Student: The target is a DUF2383 domain-containing protein from Catalimonadaceae.

Target sequence: MSKKLEVLSQLNSLLTKSIDAKKGYHKAAEEIDDPSIKGLFMCLAEQRENFRKSTREEIRFLGGEPNTGPMDPDYIQEAFAQPDLLILLNTVDQTLENCLRHELNSLAQYAEGMADADESTRNLIVGQRESVKLALHDLKSLRTSAKLTL

Starting minibinder: NSRRDALMILLRALRRLAPQIRRDVRKFKERRDGGDEDIRDLKESYRQIAKLKPMVREVLKELPK

The two are predicted to dock like this:
Amino acid sequence: MSKKLEVLSQLNSLLTKSIDAKKGYHKAAEEIDDPSIKGLFMCLAEQRENFRKSTREEIRFLGGEPNTGPMDPDYIQEAFAQPDLLILLNTVDQTLENCLRHELNSLAQYAEGMADADESTRNLIVGQRESVKLALHDLKSLRTSAKLTL
Amino acid sequence: NSRRDALMILLRALRRLAPQIRRDVRKFKERRDGGDEDIRDLKESYRQIAKLKPMVREVLKELPK
């Protein structure tokens, strides 16, 4: 497989992850009544939407065809909460745990190198990876603050 | 105050997000190959963040330390 096709495949995988993460954060925000926690989830959903747009543009610039939606439509349900589990575990702490697990998985996806990619593509992905690391830090900080309240 | 801590975290996230959007918008405008819809959408996202930051700041002013 050509190095360019491998880069495009990886970009499309990250694009799909961004689509799924946006939906997951938006759904998590719907389950939260606290305006500041809801606001953070909405902010992270917007961050992932911006990742989607930027990654889509990079794929097009490289001559590829961007994916239009998630490859696995059940990914959101599995990653952020299954409907039955979400109903039973309807707490801020459990919602944060689901988001933390999803972000750790996303960070692992971004940790795979794109050594064969052009500098422009690598800079985009490194920037997104750093943003995921900071989001993970914010979620961990929020979880610690929420536990102290409970 | 856990509510104050959560708002400080939110404000930090919003402050981080705006420069990322601006960098991407600059990159895509310089290429001139990007879709105008994507650039317009990213600019709109930036405007929404710009509206939200001062609202969070005002709420923080009203919370006890």
């Amino acid at each position: 497989m050509s190095k360019k096709l491998e880069v495009l495949s990886q970009l499309n995988s990250l694009l799909t992850k961004s689509i799924d993460a946006k939906k997951g954060y938006h759904k998590a925000a719907e389950e939260i009544d606290d305006p500041s926690i809801k606001g953070l989830f909405m902010c992270l959903a917007e961050q992932r939407e911006n990742f989607r747009k930027s990654t889509r543009e990079e794929i097009r610039f490289l001559g590829g065809e961007p994916n239009t939606g998630p490859m696995d439509p059940d990914y959101i349900q599995e990653a952020f909460a299954q409907p039955d589990l979400l109903i039973l575990l309807n707490t801020v702490d459990q919602t944060l745990e689901n988001c933390l697990r999803h972000e750790l998985n996303s960070l692992a996806q971004y940790a795979e190198g794109m050594a064969d990619a052009d500098e422009s593509t690598r800079n985009l992905i490194v920037g997104q990876r750093e943003s995921v690391k900071l989001a993970l830090h914010d979620l961990k900080s929020l979880r610690t603050s929420a536990k102290l309240t409970l | 105050n856990s509510r104050r801590d959560a708002l400080m975290i939110l404000l930090r996230a919003l402050r981080r997000l705006a420069p990322q959007i601006r960098r991407d918008v600059r990159k895509f405008k310089e290429r001139r190959d990007g879709g105008d819809e994507d650039i317009r959408d990213l600019k709109e996202s930036y405007r929404q963040i710009a509206k939200l930051k001062p609202m969070v700041r005002e709420v923080l002013k009203e919370l006890p330390k």

Tutor: All the structures and binding effects we discuss are predicted by a model, so none is an experimental finding.

Student: Does mutating the binder's phenylalanine 28 to glutamate improve predicted binding?

Tutor: No, it makes it far worse. Phe28 lies against target Ser54 and Glu57, and the mutant cannot be placed reliably on the target. Trading a broad ring for a negative charge beside Glu57 probably costs packing and adds repulsion. The starting design remains the parent, our best so far.

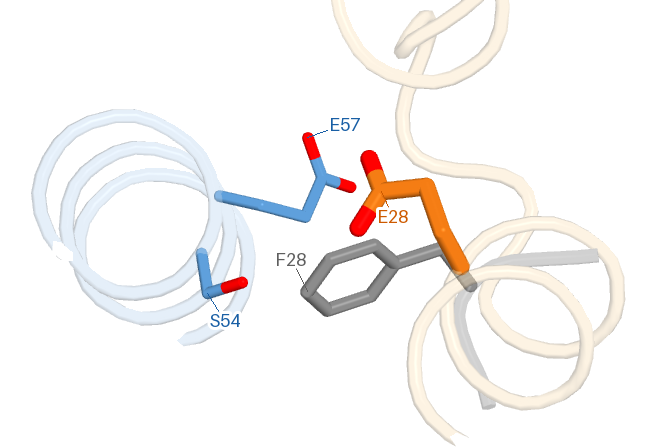
Phenylalanine 28 to glutamate, overlaid on the parent's pose near target Ser54 and Glu57, with the old side chain gray, the new one orange and target residues blue. These views use one predicted model apiece and draw its polar contacts as dashes; some don't hold up in repeat predictions, and the text doesn't count them.

Student: How is predicted binding affected by lysine 27 to arginine?

Tutor: Very positively. Lys27 forms a salt bridge with target Glu58 and hydrogen bonds with target Ser120. Arginine keeps the bridge, though the Ser120 bonds are not seen here, and binder Leu17 and Gln20 gain contacts with target Cys43 and Gln47, respectively. Its longer reach and broader charged tip may seat the first helix better. This becomes the parent.

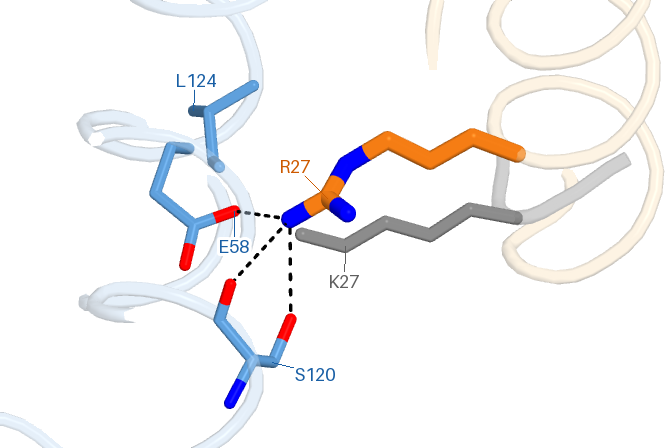
Lysine 27 to arginine, with target Glu58, Ser120 and Leu124.

Student: Is arginine 3 to glutamate predicted to be affinity-enhancing, affinity-reducing or affinity-neutral?

Tutor: Affinity-reducing. Arg3 has no lasting target contact, and glutamate only grazes target Ser36. Binder Ser2 loses its hydrogen bond to target Thr149, while binder Arg12 gains one to target Ser141. These shifts don't clearly explain the decline, and we keep Arg3.

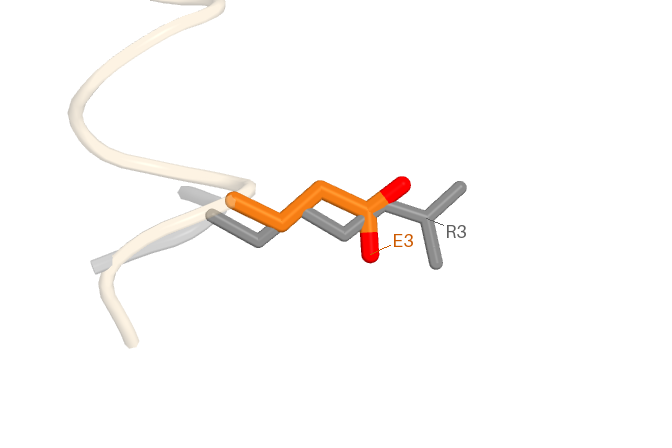
Arginine 3 to glutamate, with no target residue near enough to draw.

Student: What verdict would you give leucine 10 to arginine together with arginine 16 to lysine?

Tutor: Very unfavourable; predicted binding drops sharply, and no dependable complex emerges. In the parent, Leu10 covers target Gly39 and Leu40, while Arg16 rests on target Leu134 and pairs with target Asp138. A charge on that nonpolar patch is a plausible culprit, but the shorter lysine could also matter. Neither is kept.

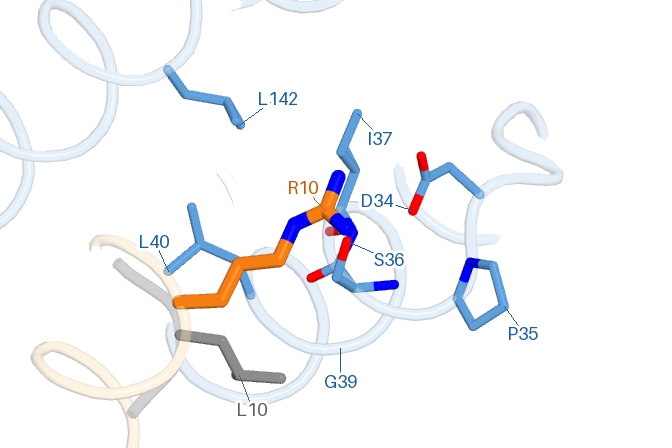
Leucine 10 to arginine, overlaid on the parent's pose near target Ser36, Gly39 and Leu40.

Student: Does alanine 6 to valine improve predicted binding, or is it a liability?

Tutor: Neither; it's about neutral. Alanine just brushes target Ser36, Ile37 and Leu142, and valine fits more snugly against them. However, binder Asp5 loses its hold on target Ser145, which may cancel the benefit. Ala6 stays.

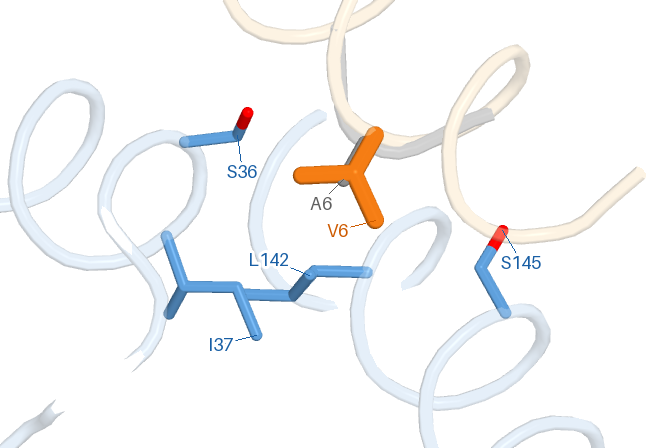
Alanine 6 to valine, with target Ser36, Ile37, Leu142 and Ser145.

Student: Verdict on arginine 31 to tyrosine?

Tutor: Strongly detrimental in the prediction. Arg31 forms a salt bridge with target Glu58, leans on target Phe61 and hydrogen bonds to target Ser120. Tyrosine cannot supply the charge, which may be why the mutant has no convincing placement. The parent stands.

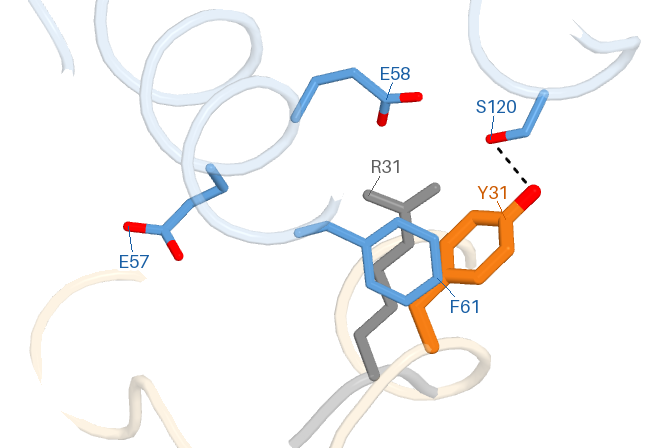
Arginine 31 to tyrosine, with target Glu57, Glu58, Phe61 and Ser120.

Student: Does leucine 42 to glutamine improve predicted binding?

Tutor: No, it makes it worse. Leu42, on the binder's second helix, sits against target Asn50, whereas glutamine contacts target Lys53. Farther away, binder Ser2 loses its bond to target Thr149 and binder Leu10 leaves target Leu40. A nonpolar residue here may help position the whole binder, so leucine stays.

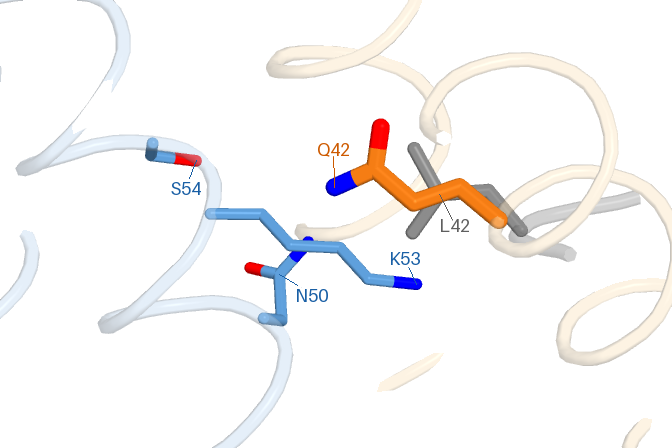
Leucine 42 to glutamine, with target Asn50, Lys53 and Ser54.

Student: How is predicted binding affected by aspartate 5 to glutamate plus arginine 16 to glutamine?

Tutor: Very negatively, and the binder's position becomes uncertain. Asp5 hydrogen bonds to target Ser145, and glutamate may be too long for that spot. Glutamine cannot reproduce Arg16's salt bridge with target Asp138. Either could be responsible, and both are dropped.

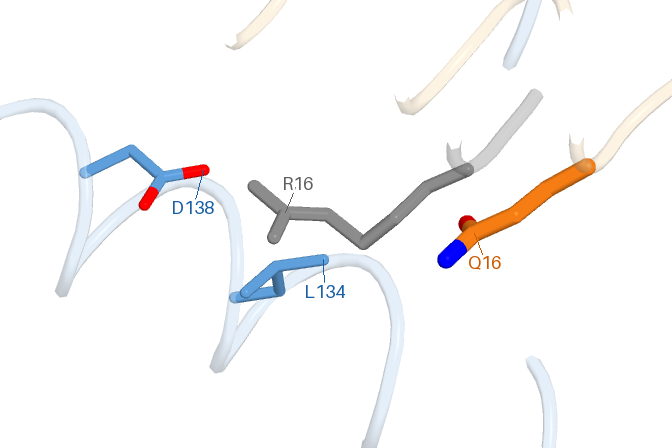
Arginine 16 to glutamine, with target Leu134 and Asp138.

Student: How would you categorise the predicted effect of leucine 10 to tryptophan?

Tutor: Affinity-enhancing. Tryptophan keeps leucine's contacts with target Gly39 and Leu40, extends to target Ser36 and hydrogen bonds to the Gly39 backbone. Glycine has no side chain, so it likely leaves room for a flat ring whose NH can reach the main chain. Trp10 joins Arg27 in the parent.

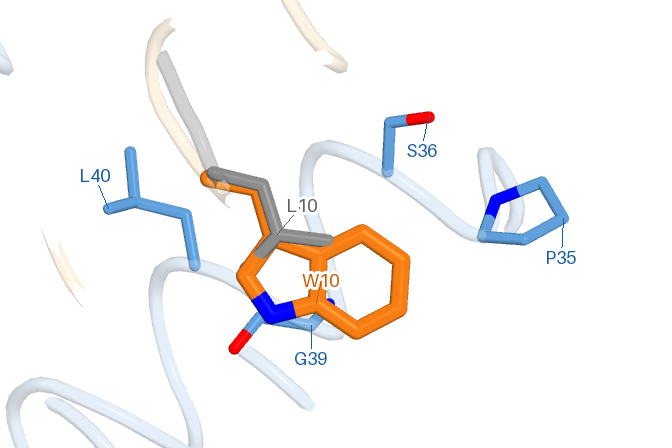
Leucine 10 to tryptophan, with target Pro35, Ser36, Gly39 and Leu40.

Student: What verdict would you give leucine 7 to methionine with isoleucine 9 to valine?

Tutor: Very unfavourable; predicted binding falls steeply. Methionine touches target Ser36 as leucine does. Valine retains isoleucine's contacts with target Leu40, Asp138 and Ser141 but no longer reaches Leu142, and binder Asp5 loses its bond to target Ser145. An underfilled pocket is plausible, though we can't separate the mutations. Neither is carried forward.

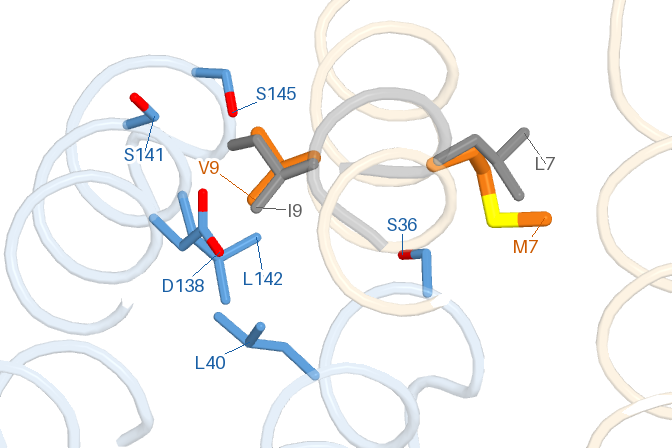
Isoleucine 9 to valine and leucine 7 to methionine, with target Ser36, Leu40, Asp138, Ser141 and Leu142.

Student: Does leucine 7 to tyrosine with glutamine 20 to glutamate improve predicted binding, or is it a liability?

Tutor: It improves it. Tyr7 meets target Ser36 as leucine does, and Glu20 keeps glutamine's hydrogen bonds to target Gln47 and Ser131. Binder Asp33 also stops sitting near the like charge of target Glu57. A broader ring or stronger hydrogen bonds might help, but neither mutation can claim the credit alone. Both enter the parent.

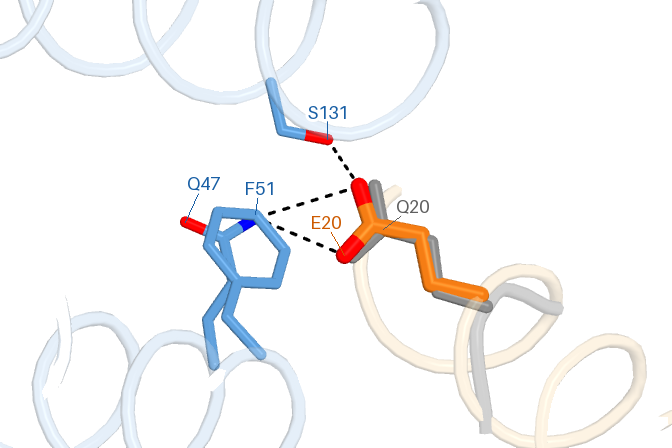
Glutamine 20 to glutamate, with target Gln47, Phe51 and Ser131.

Student: Verdict on alanine 6 to glutamate with alanine 13 to lysine?

Tutor: Strongly detrimental, with no credible complex predicted. Ala6 lightly touches target Ser36, Ile37 and Leu142, and Ala13 does the same at target Leu40, Cys43 and Asp138. Long, charged side chains probably suit these close, partly nonpolar spaces poorly, although one mutation could account for it all. Both alanines stay.

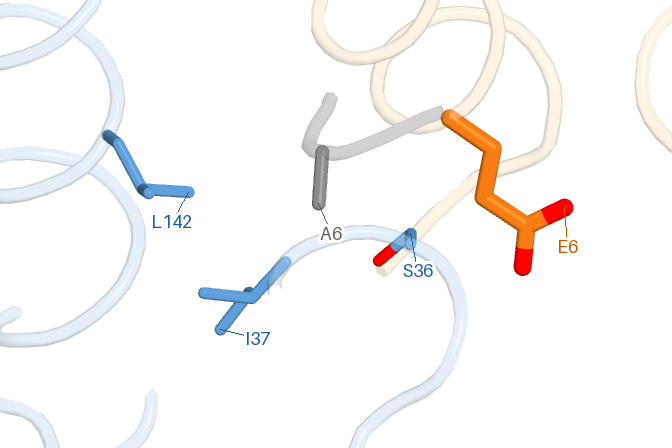
Alanine 6 to glutamate, overlaid on the parent's pose near target Ser36, Ile37 and Leu142.

Student: Does returning tyrosine 7 to leucine, along with phenylalanine 28 to alanine, improve predicted binding?

Tutor: No, it makes it far worse. Position 7 still touches target Ser36. Phe28 spans target Lys53 and Glu57 in this parent, while alanine reaches only Glu57. Losing that ring may matter, as with glutamate earlier, but giving up Tyr7 could contribute too. We keep both rings.

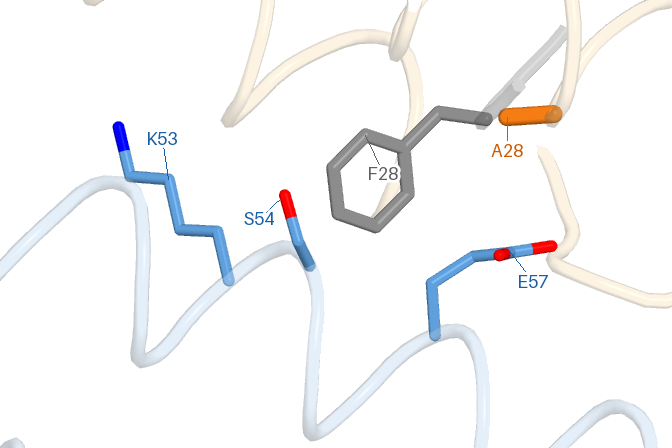
Phenylalanine 28 to alanine, with target Lys53, Ser54 and Glu57.

Student: How is predicted binding affected by leucine 17 to valine?

Tutor: It isn't, really. Leucine lies against target Cys43, Glu46 and Gln47. Valine gives up Glu46, which binder Ser45 now nestles against. A smaller aliphatic side chain seems adequate here, but without a gain the parent keeps Leu17.

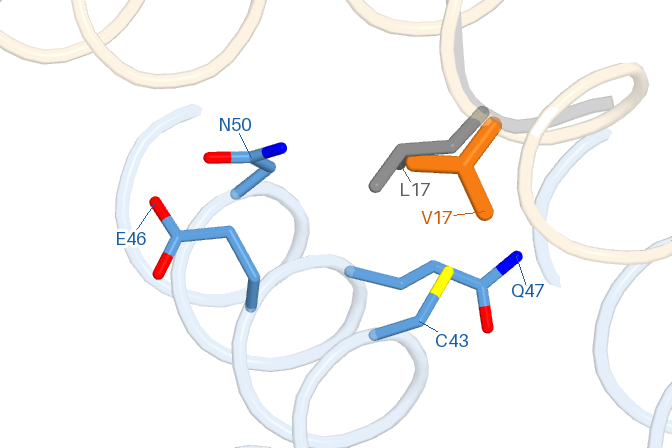
Leucine 17 to valine, with target Cys43, Glu46, Gln47 and Asn50.

Student: Which predicted affinity category does aspartate 5 to glutamine fall into?

Tutor: Affinity-reducing, by a wide margin. Glutamine still touches and hydrogen bonds to target Ser145, so the local contacts don't explain it. Elsewhere, binder Tyr7 loses target Ser36, Arg27 loses a bond to target Ser120, and Phe28 loses target Lys53. New contacts form too, suggesting that the binder shifts. Asp5 is retained.

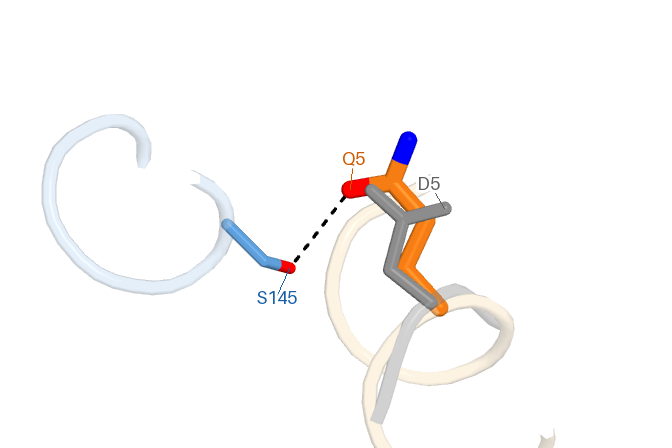
Aspartate 5 to glutamine, with target Ser145.

Student: What verdict would you give tyrosine 7 to histidine?

Tutor: Very unfavourable; predicted binding goes well down. Histidine keeps tyrosine's contact with target Ser36, adds hydrogen bonds to it and reaches target Pro35. Yet binder Ser2 and Asp5 come away from target Thr149 and Ser145, respectively. Extra local bonds may come at the cost of seating the start of the helix. Tyr7 stays.

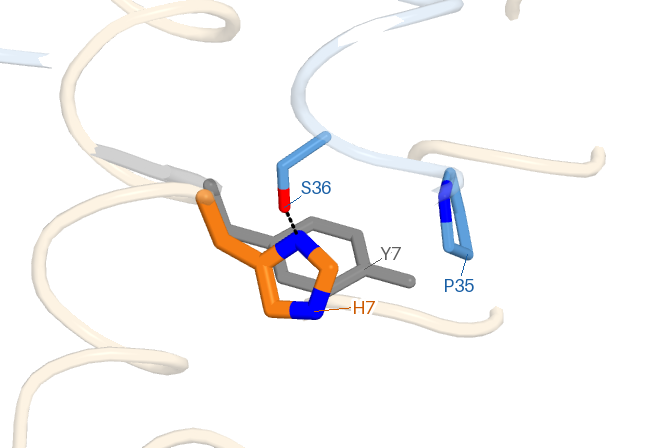
Tyrosine 7 to histidine, with target Pro35 and Ser36.

Student: In the current parent, does arginine 31 to tyrosine improve predicted binding, or is it a liability?

Tutor: It's a liability. This time a complex is modelled, with tyrosine resting on target Ser120 and lacking arginine's bonds. Binder Arg32 takes over the salt bridge to target Glu58 and the contact with Phe61, while binder Phe28 and Asp41 lose target Lys53. That suggests the site favors a positive charge, best supplied from position 31. Arg31 stays.

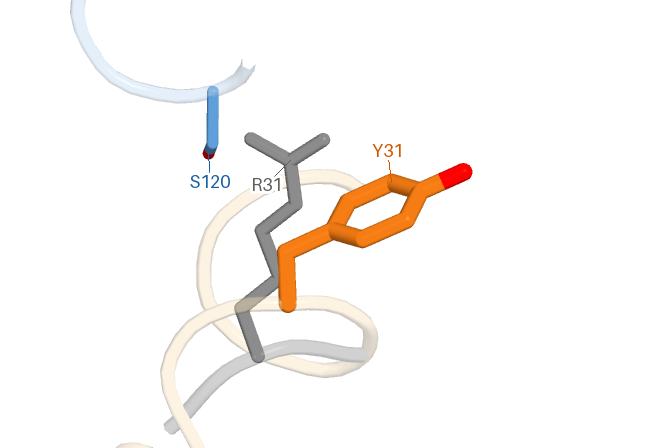
Arginine 31 to tyrosine near target Ser120, with the parent overlaid on the mutant's pose.

Student: Verdict on leucine 17 to phenylalanine?

Tutor: Detrimental, the model predicts. Phenylalanine keeps target Cys43 and Gln47 but loses Glu46. Valine loses that same contact without penalty, so the ring's bulk or shape is a likelier cause. Leucine remains.

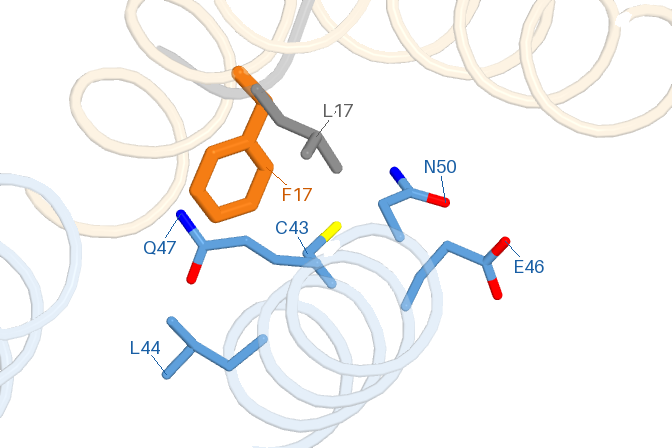
Leucine 17 to phenylalanine, with target Cys43, Leu44, Glu46, Gln47 and Asn50.

Student: Does aspartate 24 to asparagine with serine 45 to lysine improve predicted binding?

Tutor: No, it's roughly neutral. Asp24 only skims target Asn50 and Ser54, while asparagine settles against both and hydrogen bonds to Asn50. Lys45 replaces serine's hydrogen bond to target Glu46 with a salt bridge. Possibly offsetting this, binder Leu42 loses target Asn50, Arg27 loses the target's Ser120 backbone, and binder Asp33 and Asp41 approach target glutamates. The parent is unchanged.

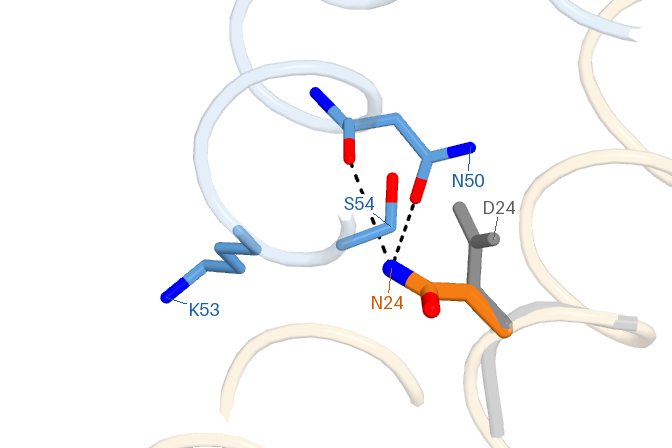
Aspartate 24 to asparagine, with target Asn50, Lys53 and Ser54.

Student: Which design comes out best overall?

Tutor: The one carrying Tyr7, Trp10, Glu20 and Arg27. It is predicted to bind far better than the start, with a confidently modelled interface.

Its sequence: NSRRDAYMIWLRALRRLAPEIRRDVRRFKERRDGGDEDIRDLKESYRQIAKLKPMVREVLKELPK

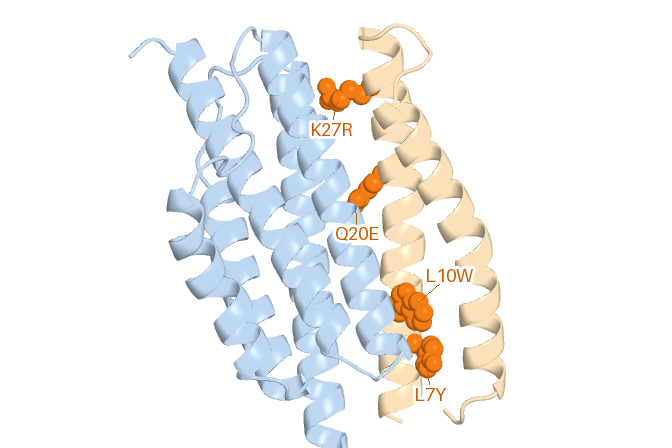
The final complex, with the target pale blue, the binder pale orange and side chains that differ from the start as orange spheres.

Student: So what does this target want from a binder?

Tutor: The predictions favor a first helix that presents nonpolar side chains along its early turns and positive charges at its far end. Binder Trp10 covers target Gly39 and bonds to its backbone, Ile9 fits between target Leu40 and Leu142, and Leu14 and a modest aliphatic residue at 17 meet target Cys43. Binder Arg27 and Arg31 engage target Glu58 and Ser120, with Phe28 lying across target Lys53 and Glu57.

They also favor keeping binder Asp5 at target Ser145, Arg12 and Arg16 at target Asp138, and Leu42 at target Asn50. Binder Tyr7, at target Ser36, and Glu20, at target Gln47 and Ser131, are favored as a pair.

They argue against glutamate at binder positions 3 or 28, glutamine at 5 or 42, histidine at 7, phenylalanine at 17 and tyrosine at 31. Charges at 6, 10 and 13, valine at 9 and replacing Arg16 look risky, though those come only from paired mutations. Extra local contacts often bring no predicted gain when others slip away, so judge each mutation across the whole interface.